A minibinder against a VapC family toxin

The target is a VapC family toxin from a type II toxin-antitoxin system of Actinomycetes: MTAVLDASAVLALLFGEPGAEAVVEHIASGAAISTVNLAEVATVLVRNDRDPRTVLDPLRAQVEVLPFTDADALTSAQLYPQVSARGLSLGDRVCLALARRLEAPAVTAEHLWSDLELDVRIDTIRTRQR

The starting binder, an 80-residue miniprotein: DERFARFLRFLLRAFRKGFIFNPEEILRRFVRRELERRGGEDTEELIRALEEFKRSISEDSPRGRRWRRFLDELIEELRQ

Predicted structure:
């Protein structure tokens, strides 16, 4: 079953943060990521003095990388009223748009996504800190 | 089971390719979750799977030797 990973989920995997094990399970069962969210991950790697190609090329062999389409752009805009008060970025809405298009869960490290009333199933890889 | 085997195969690839920066913690968290899912039972089965995984890691490099030591520690924790 395909799941759609946002940038925070992939970063948790790459840096071994809490919840990374759930991301591995999603990838092993089939996972996709938008090119926009991949760009976000690549940018974080650059800021951390890592070569994005060395890190992401092996990862891209394990996940399906899908383009951000015209339709996804419109869907991301339609999501804005539902998520803007919670501070979700364009990249977050891109992930949600892809998840809606694939009829698949969106996988994230961000707790706030679970509080949203969306057409998209949300799978948060970490519990809220206590 | 097949879920644990798929997880270990992914980690082996990630280890060999070097694209995950802290795979030890990922494995430790997964094993803990597997024990919880199994109600604390079948520890010997997990140990056998981890021992097989350890045998697939070369001891010819410092990184491989570090991983093998980590796996020994994890297996010992499961035996307690």
């Amino acid at each position: 079953m395909t799941a759609v990973l946002d940038a925070s989920a992939v970063l948790a995997l790459l840096f071994g943060e809490p919840g990374a094990e759930a991301v591995v399970e999603h990838i092993a069962s089939g996972a996709a990521i938008s090119t926009v969210n991949l760009a976000e991950v690549a940018t974080v790697l650059v800021r951390n003095d890592r070569d994005p190609r060395t890190v992401l090329d092996p990862l891209r062999a394990q996940v399906e990388v899908l383009p951000f389409t015209d339709a996804d752009a419109l869907t991301s805009a339609q999501l804005y009223p539902q998520v803007s008060a919670r501070g979700l970025s364009l990249g977050d809405r891109v992930c949600l748009a892809l998840a809606r298009r694939l009829e698949a869960p969106a996988v994230t490290a961000e707790h706030l996504w679970s509080d949203l009333e969306l057409d998209v199933r949300i799978d948060t890889i970490r519990t809220r800190q206590r | 089971d097949e879920r644990f085997a798929r997880f270990l195969r992914f980690l082996l690839r990630a280890f060999r390719k070097g694209f995950i920066f802290n795979p030890e913690e990922i494995l430790r968290r997964f094993v803990r979750r597997e024990l919880e899912r199994r109600g604390g039972e079948d520890t010997e089965e997990l140990i056998r799977a981890l021992e097989e995984f350890k045998r697939s890691i070369s001891e010819d490099s410092p990184r491989g030797r570090r991983w093998r030591r980590f796996l020994d520690e994890l297996i010992e924790e499961l035996r307690q």

The site had a hydrophobic floor, including target L13, L14, F15, V24, I27, V55 and L59, bordered by acidic E21 and E25, the G16–P18 loop, R50 and Q62. The binder covered it with its first two helices and the loop between them. Every structure and binding effect described here was computed, and none was measured. Each candidate was made from, and compared with, the best design so far, the incumbent.

1. R29Q and F30N changed neighbors in binder helix 2. R29 had hydrogen-bonded to the backbone of target G16 and E17 and lain against P18 and E21, while F30 had rested on E21 and E25. Against the target, the pair made for a much worse predicted binder. No reliable pose emerged. Losing the arginine's reach or the ring's surface could have been responsible, but the effects could not be separated.

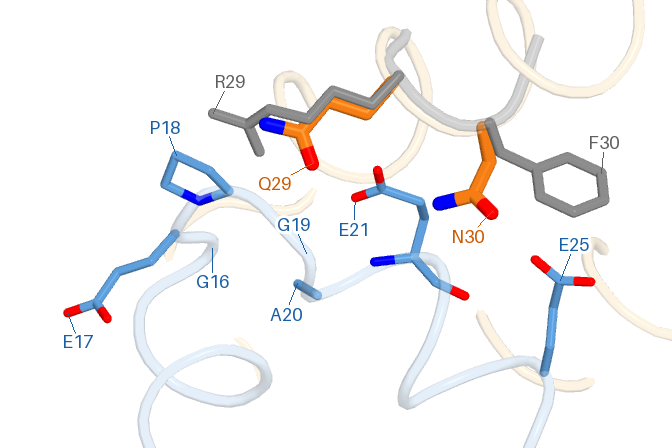
R29Q and F30N, laid onto the earlier pose near target G16, E17, P18, E21 and E25, with old side chains gray, new ones orange and target residues blue. Dashes in these pictures mark polar contacts in a single prediction; the text goes by what most predictions agree on, which may be fewer bonds.

2. R32E reversed a charge in binder helix 2, at a position with no steady target contact. Taken on its own, it appeared binding-neutral in the prediction, and the incumbent stayed. The glutamate made no lasting contact either, which probably explained the indifference.

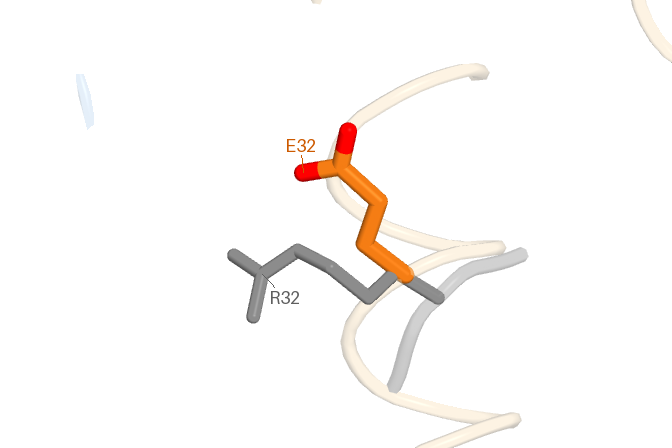
R32E, with no target residue close enough to draw.

3. F10R and N22R came together. F10, in binder helix 1, had nestled among target L13, V24, I27 and Q62, whereas loop residue N22 had only grazed L14, F15 and G16. With both in place, predicted binding fell sharply. The complex could not be modelled with confidence. Putting a charge into a largely hydrophobic patch made F10R the likelier culprit, though neither edit was isolated.

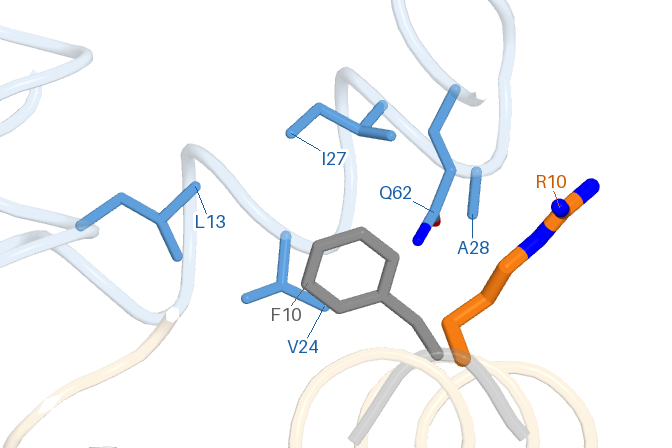
F10R beside target L13, V24, I27 and Q62.

4. G39T replaced a binder loop glycine that had no regular contact with the target. Predicted affinity was neither gained nor lost, and the edit was not kept. Threonine also stayed clear, and the loop apparently tolerated a less flexible residue.

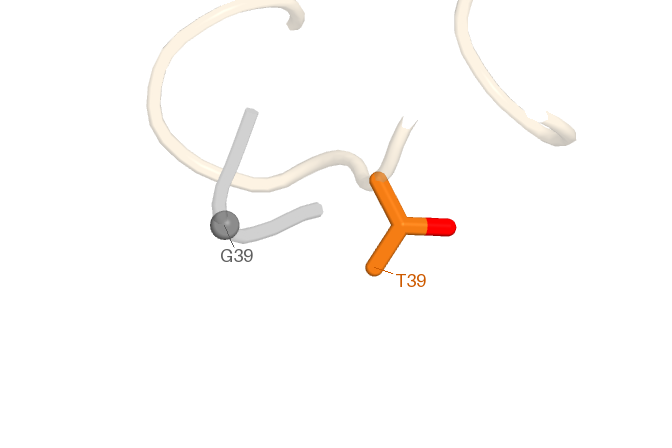
G39T, with the old binder laid onto the new pose and no target residue close enough to draw.

5. R6H altered a residue of binder helix 1 that had brushed target A28 and S29. It made for an essentially unchanged binder in the model, and the incumbent stood. Histidine just reached A28, suggesting that little depended on this edge position.

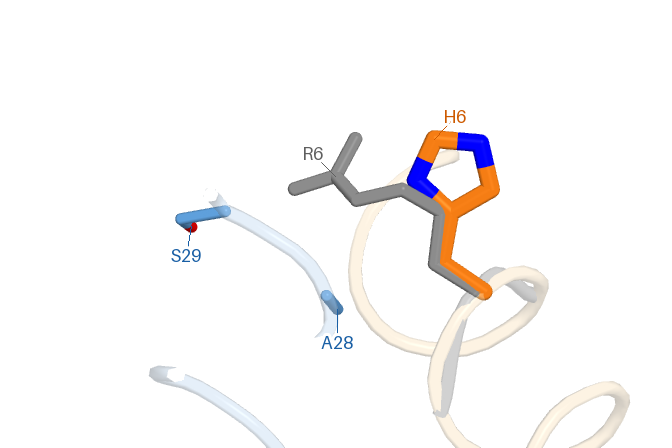
R6H beside target A28 and S29.

6. I20L moved a side-chain branch in the binder's interhelical loop, where isoleucine had leaned on target L13. The edit was predicted to favor binding, and the candidate became the incumbent. Leucine touched both L13 and L14. Branching one carbon farther from the backbone may have suited this hydrophobic surface better.

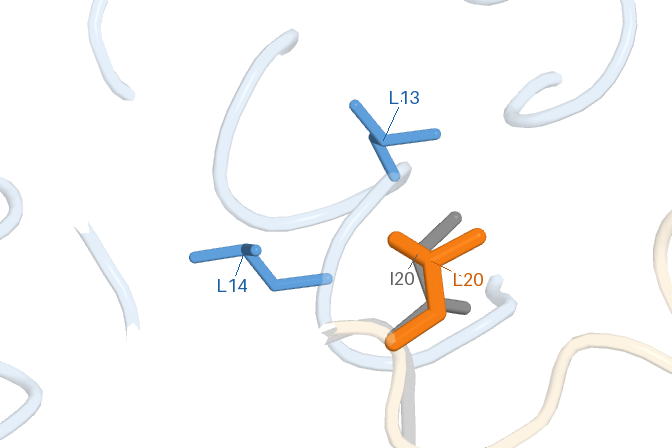
I20L beside target L13 and L14.

7. L20F put an aromatic ring where the binder's leucine had met target L13 and L14. With it in place, modelled binding dropped steeply, and leucine stayed. No convincing pose was found, presumably because the ring was too large and rigid for the space.

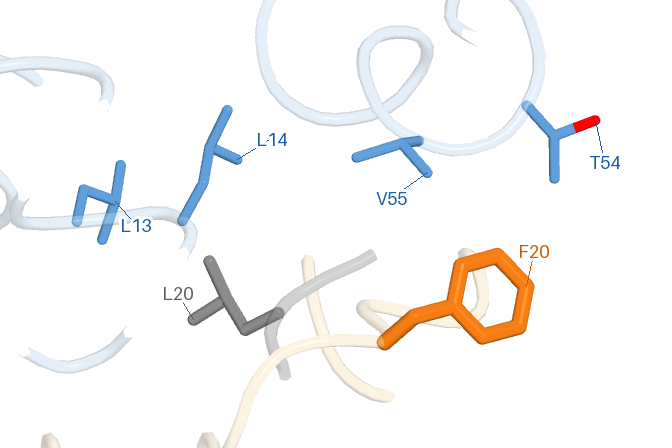
L20F among target L13, L14, T54 and V55.

8. L20M exchanged the same leucine, on target L13 and L14, for an unbranched side chain. Much predicted affinity was lost as a result. Methionine reached only L13, and the binder also lost the packing of F10 on L13 and of R13 on Q62. The longer chain may have disturbed the seating of helix 1, so hydrophobicity alone seemed insufficient here.

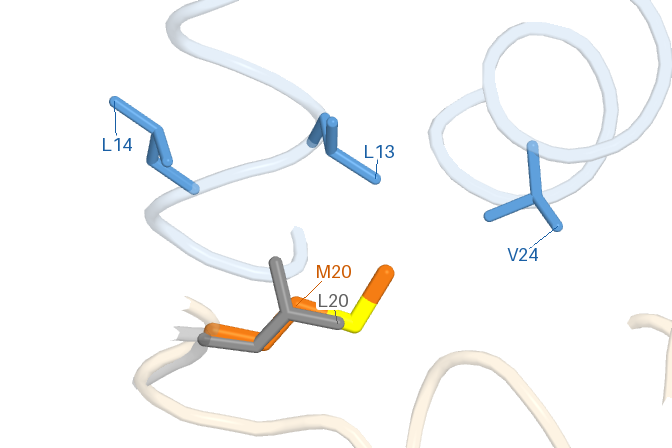
L20M beside target L13, L14 and V24.

9. F21D was paired with R38G. Binder loop residue F21 had formed a backbone-to-backbone hydrogen bond with target L14 and contacted L14, F15, L45, R50 and V55; R38 had no steady partner. Together the edits made for a better predicted binder, and both were carried forward. D21 kept the backbone bond and the L14 and F15 contacts, and formed a salt bridge with R50. Elsewhere, binder R6 bonded to the backbone of A28, F30 left E21, and E34 came close to the like-charged E25. The salt bridge plausibly outweighed the lost aromatic packing, but R38G may also have contributed.

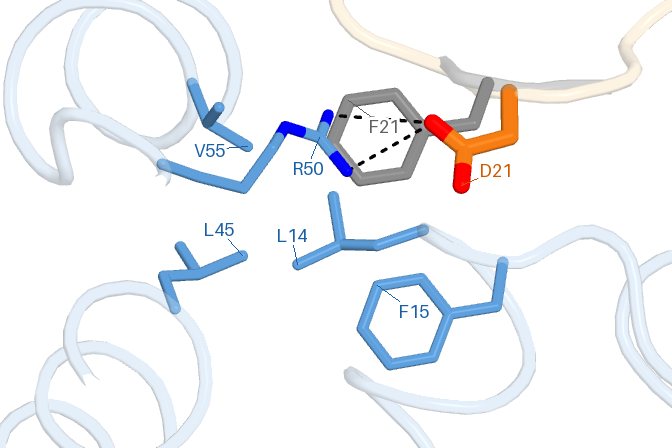
F21D among target L14, F15, L45, R50 and V55.

10. K17P changed the end of binder helix 1, where lysine had lain against target P58. On its own, it appeared strongly to disfavor binding in the model. Proline scarcely reached T54, and the interface rearranged: binder R16 took over P58, F19 met L14 and F30 regained E21, while the R6–A28 and R13–Q62 hydrogen bonds and the F7–E25 contact disappeared. Proline, which lacks a backbone NH, probably distorted the helix end.

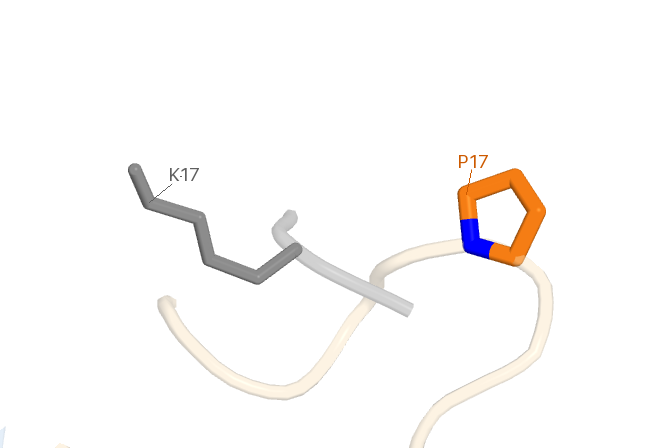
K17P, with the old binder laid onto the new pose and no target residue close enough to draw.

11. E34L removed a negative charge from binder helix 2 that had sat near target E25. With leucine there, computed binding fell a long way, and the glutamate was retained. The pose became uncertain. The contacts did not explain this, since relieving a repulsion would ordinarily help.

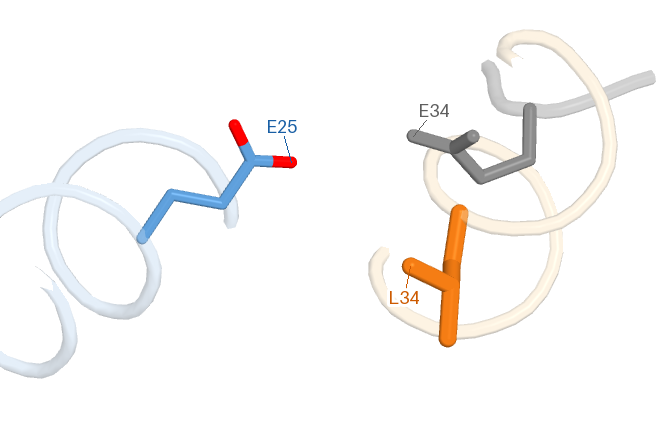
E34L near target E25.

12. L20V shortened the binder residue lying on target L13 and L14, and Q80S changed the C-terminal residue, which had no steady contact. Predicted affinity ended up about where it had been, and neither edit was kept. Valine touched only L13, and serine stayed off the target. Unlike phenylalanine or methionine, the small side chain seemed to fit without disturbance.

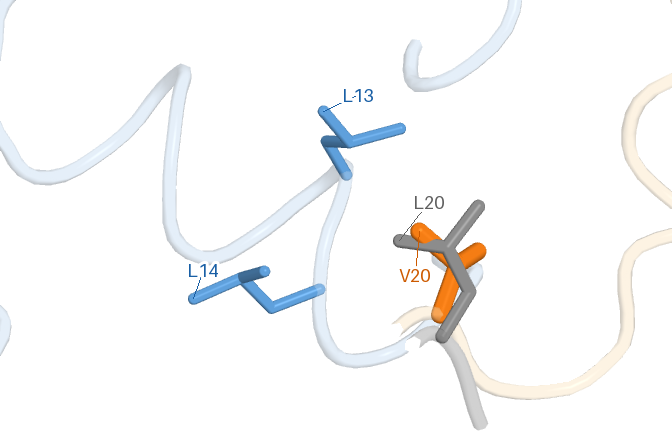
L20V beside target L13 and L14.

13. L20V was then made alone, again replacing the leucine on target L13 and L14. It made for an unchanged binder in the prediction, so the incumbent remained. Valine again held only L13. The L14 contact thus looked dispensable, and could not by itself explain why leucine had beaten isoleucine.

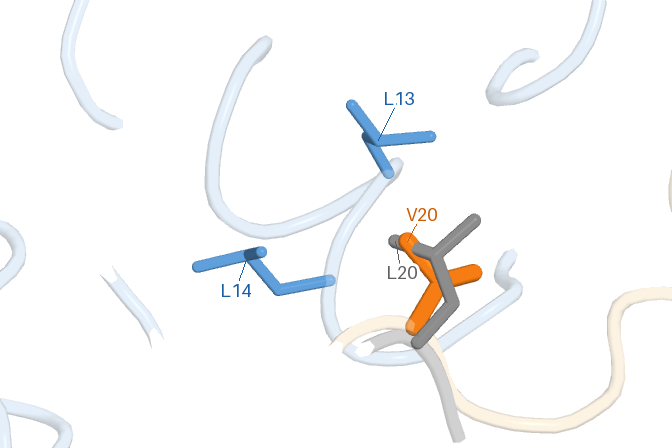
The single edit L20V near target L13 and L14.

14. L11M lengthened a side chain in binder helix 1 that had made no steady target contact. Taken alone, it was predicted to favor binding, and this candidate became the incumbent. Methionine reached target V24, already contacted by binder F7 and F10, while the R6 hydrogen bond to A28 lapsed. The extra reach probably extended the hydrophobic cluster around V24.

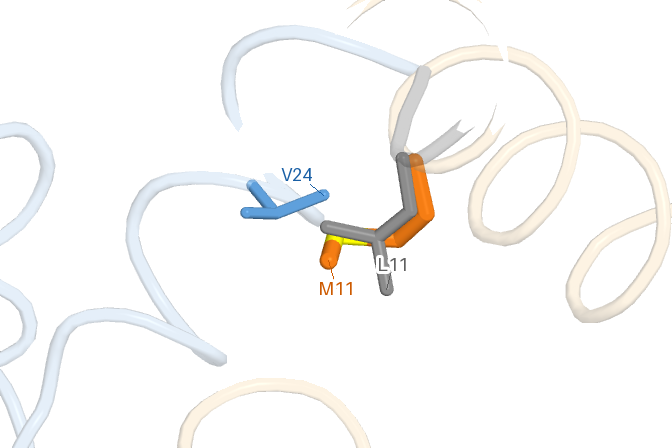
L11M beside target V24.

15. R29D replaced the binder arginine that had bonded to the backbone of target G16 and E17 and rested on P18 and E21. With aspartate in place, predicted binding fell heavily. No dependable pose remained. Aspartate is short, cannot donate those hydrogen bonds, and would bring negative charge toward E17 and E21. This single edit suggested that losing R29 could have sufficed to sink candidate 1.

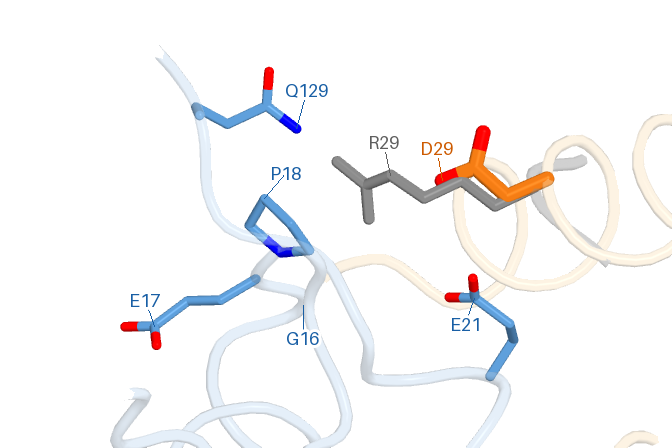
R29D near target G16, E17, P18 and E21.

16. R29I and F30K altered the same binder arginine, on the target's G16–P18 loop, and the phenylalanine on E25. A great deal of computed affinity was lost, and the incumbent stayed. The binder could not be placed with confidence. Isoleucine's side chain offers no hydrogen bonds, in keeping with a need for R29; the effect of F30K itself remained unknown.

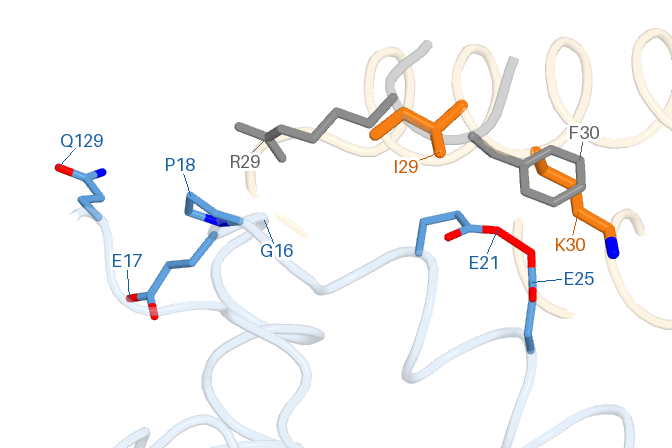
R29I and F30K near target G16, E17, P18, E21 and E25.

17. F30Y added a hydroxyl to the binder ring resting on target E25, and came with Q80S at the non-contacting terminus. The pair made for much the same predicted binder and was not adopted. Tyrosine touched both E21 and E25, S80 stayed away, and binder R3 lost its salt bridge to E25. Keeping the ring probably preserved the packing.

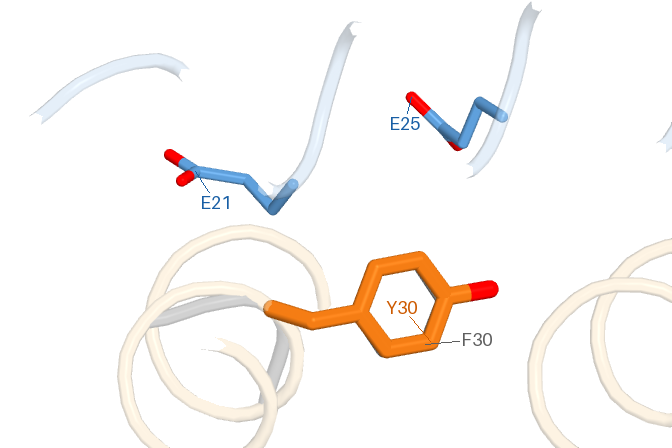
F30Y beside target E21 and E25.

18. R3L replaced the arginine near the start of binder helix 1 that had formed a salt bridge with target E25. By itself, it was predicted to disfavor binding strongly, and R3 was kept. Leucine settled on A28, and binder R37 paired with E25 instead. Positive charge near this acidic edge may have mattered, but the lost bridge was not a full explanation, since candidate 17 had shed it without evident cost.

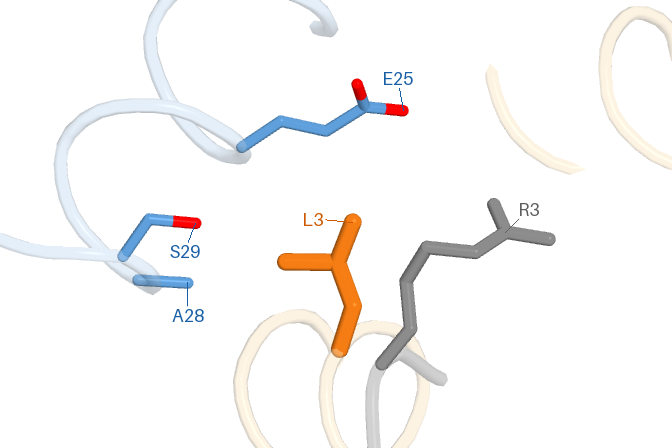
R3L near target E25, A28 and S29.

19. L20V was revisited with M11 now present, replacing the binder leucine on target L13 and L14. Modelled binding stayed level, and leucine remained. Valine touched only L13, binder R6 regained its hydrogen bond to the A28 backbone, and the R3–E25 bridge dropped out. These edge contacts seemed able to come and go with little consequence.

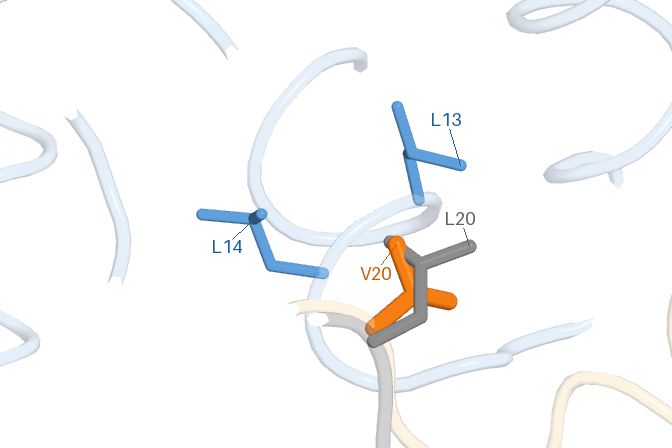
L20V in the M11 background, beside target L13 and L14.

The best design overall was candidate 14, carrying L11M, I20L, F21D and R38G. It had a confidently modelled interface and was predicted to bind far better than the start: DERFARFLRFMLRAFRKGFLDNPEEILRRFVRRELERGGGEDTEELIRALEEFKRSISEDSPRGRRWRRFLDELIEELRQ

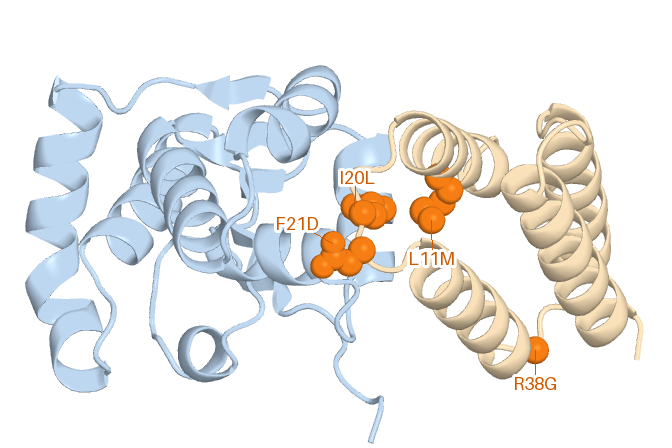
The final complex, with the target pale blue, the binder pale orange and the side chains that differ from the start as orange spheres.

For this target, the predictions favored a closely fitted hydrophobic center with charged partners around it. Binder F7, F10 and M11 clustered on target V24, with methionine's reach preferred over leucine at 11, and F19 covered V55, P58 and L59; F7 and F19 were never varied. Position 20, on target L13, needed a compact branched side chain: leucine or valine did best, isoleucine less well, and methionine or phenylalanine badly.

At the rim, the predictions favored arginine at binder 29 for the backbone of target G16 and E17, and arginine at 3 near E25, which R33 also engaged. Aspartate at 21, facing target R50, was favored in company with G38, and either phenylalanine or tyrosine served at 30. They argued against proline at 17, leucine at 3 or 34, any of the tested replacements for R29 and, less certainly, a charge at 10. The edits tried at binder positions 6, 32, 39 and 80 made little predicted difference.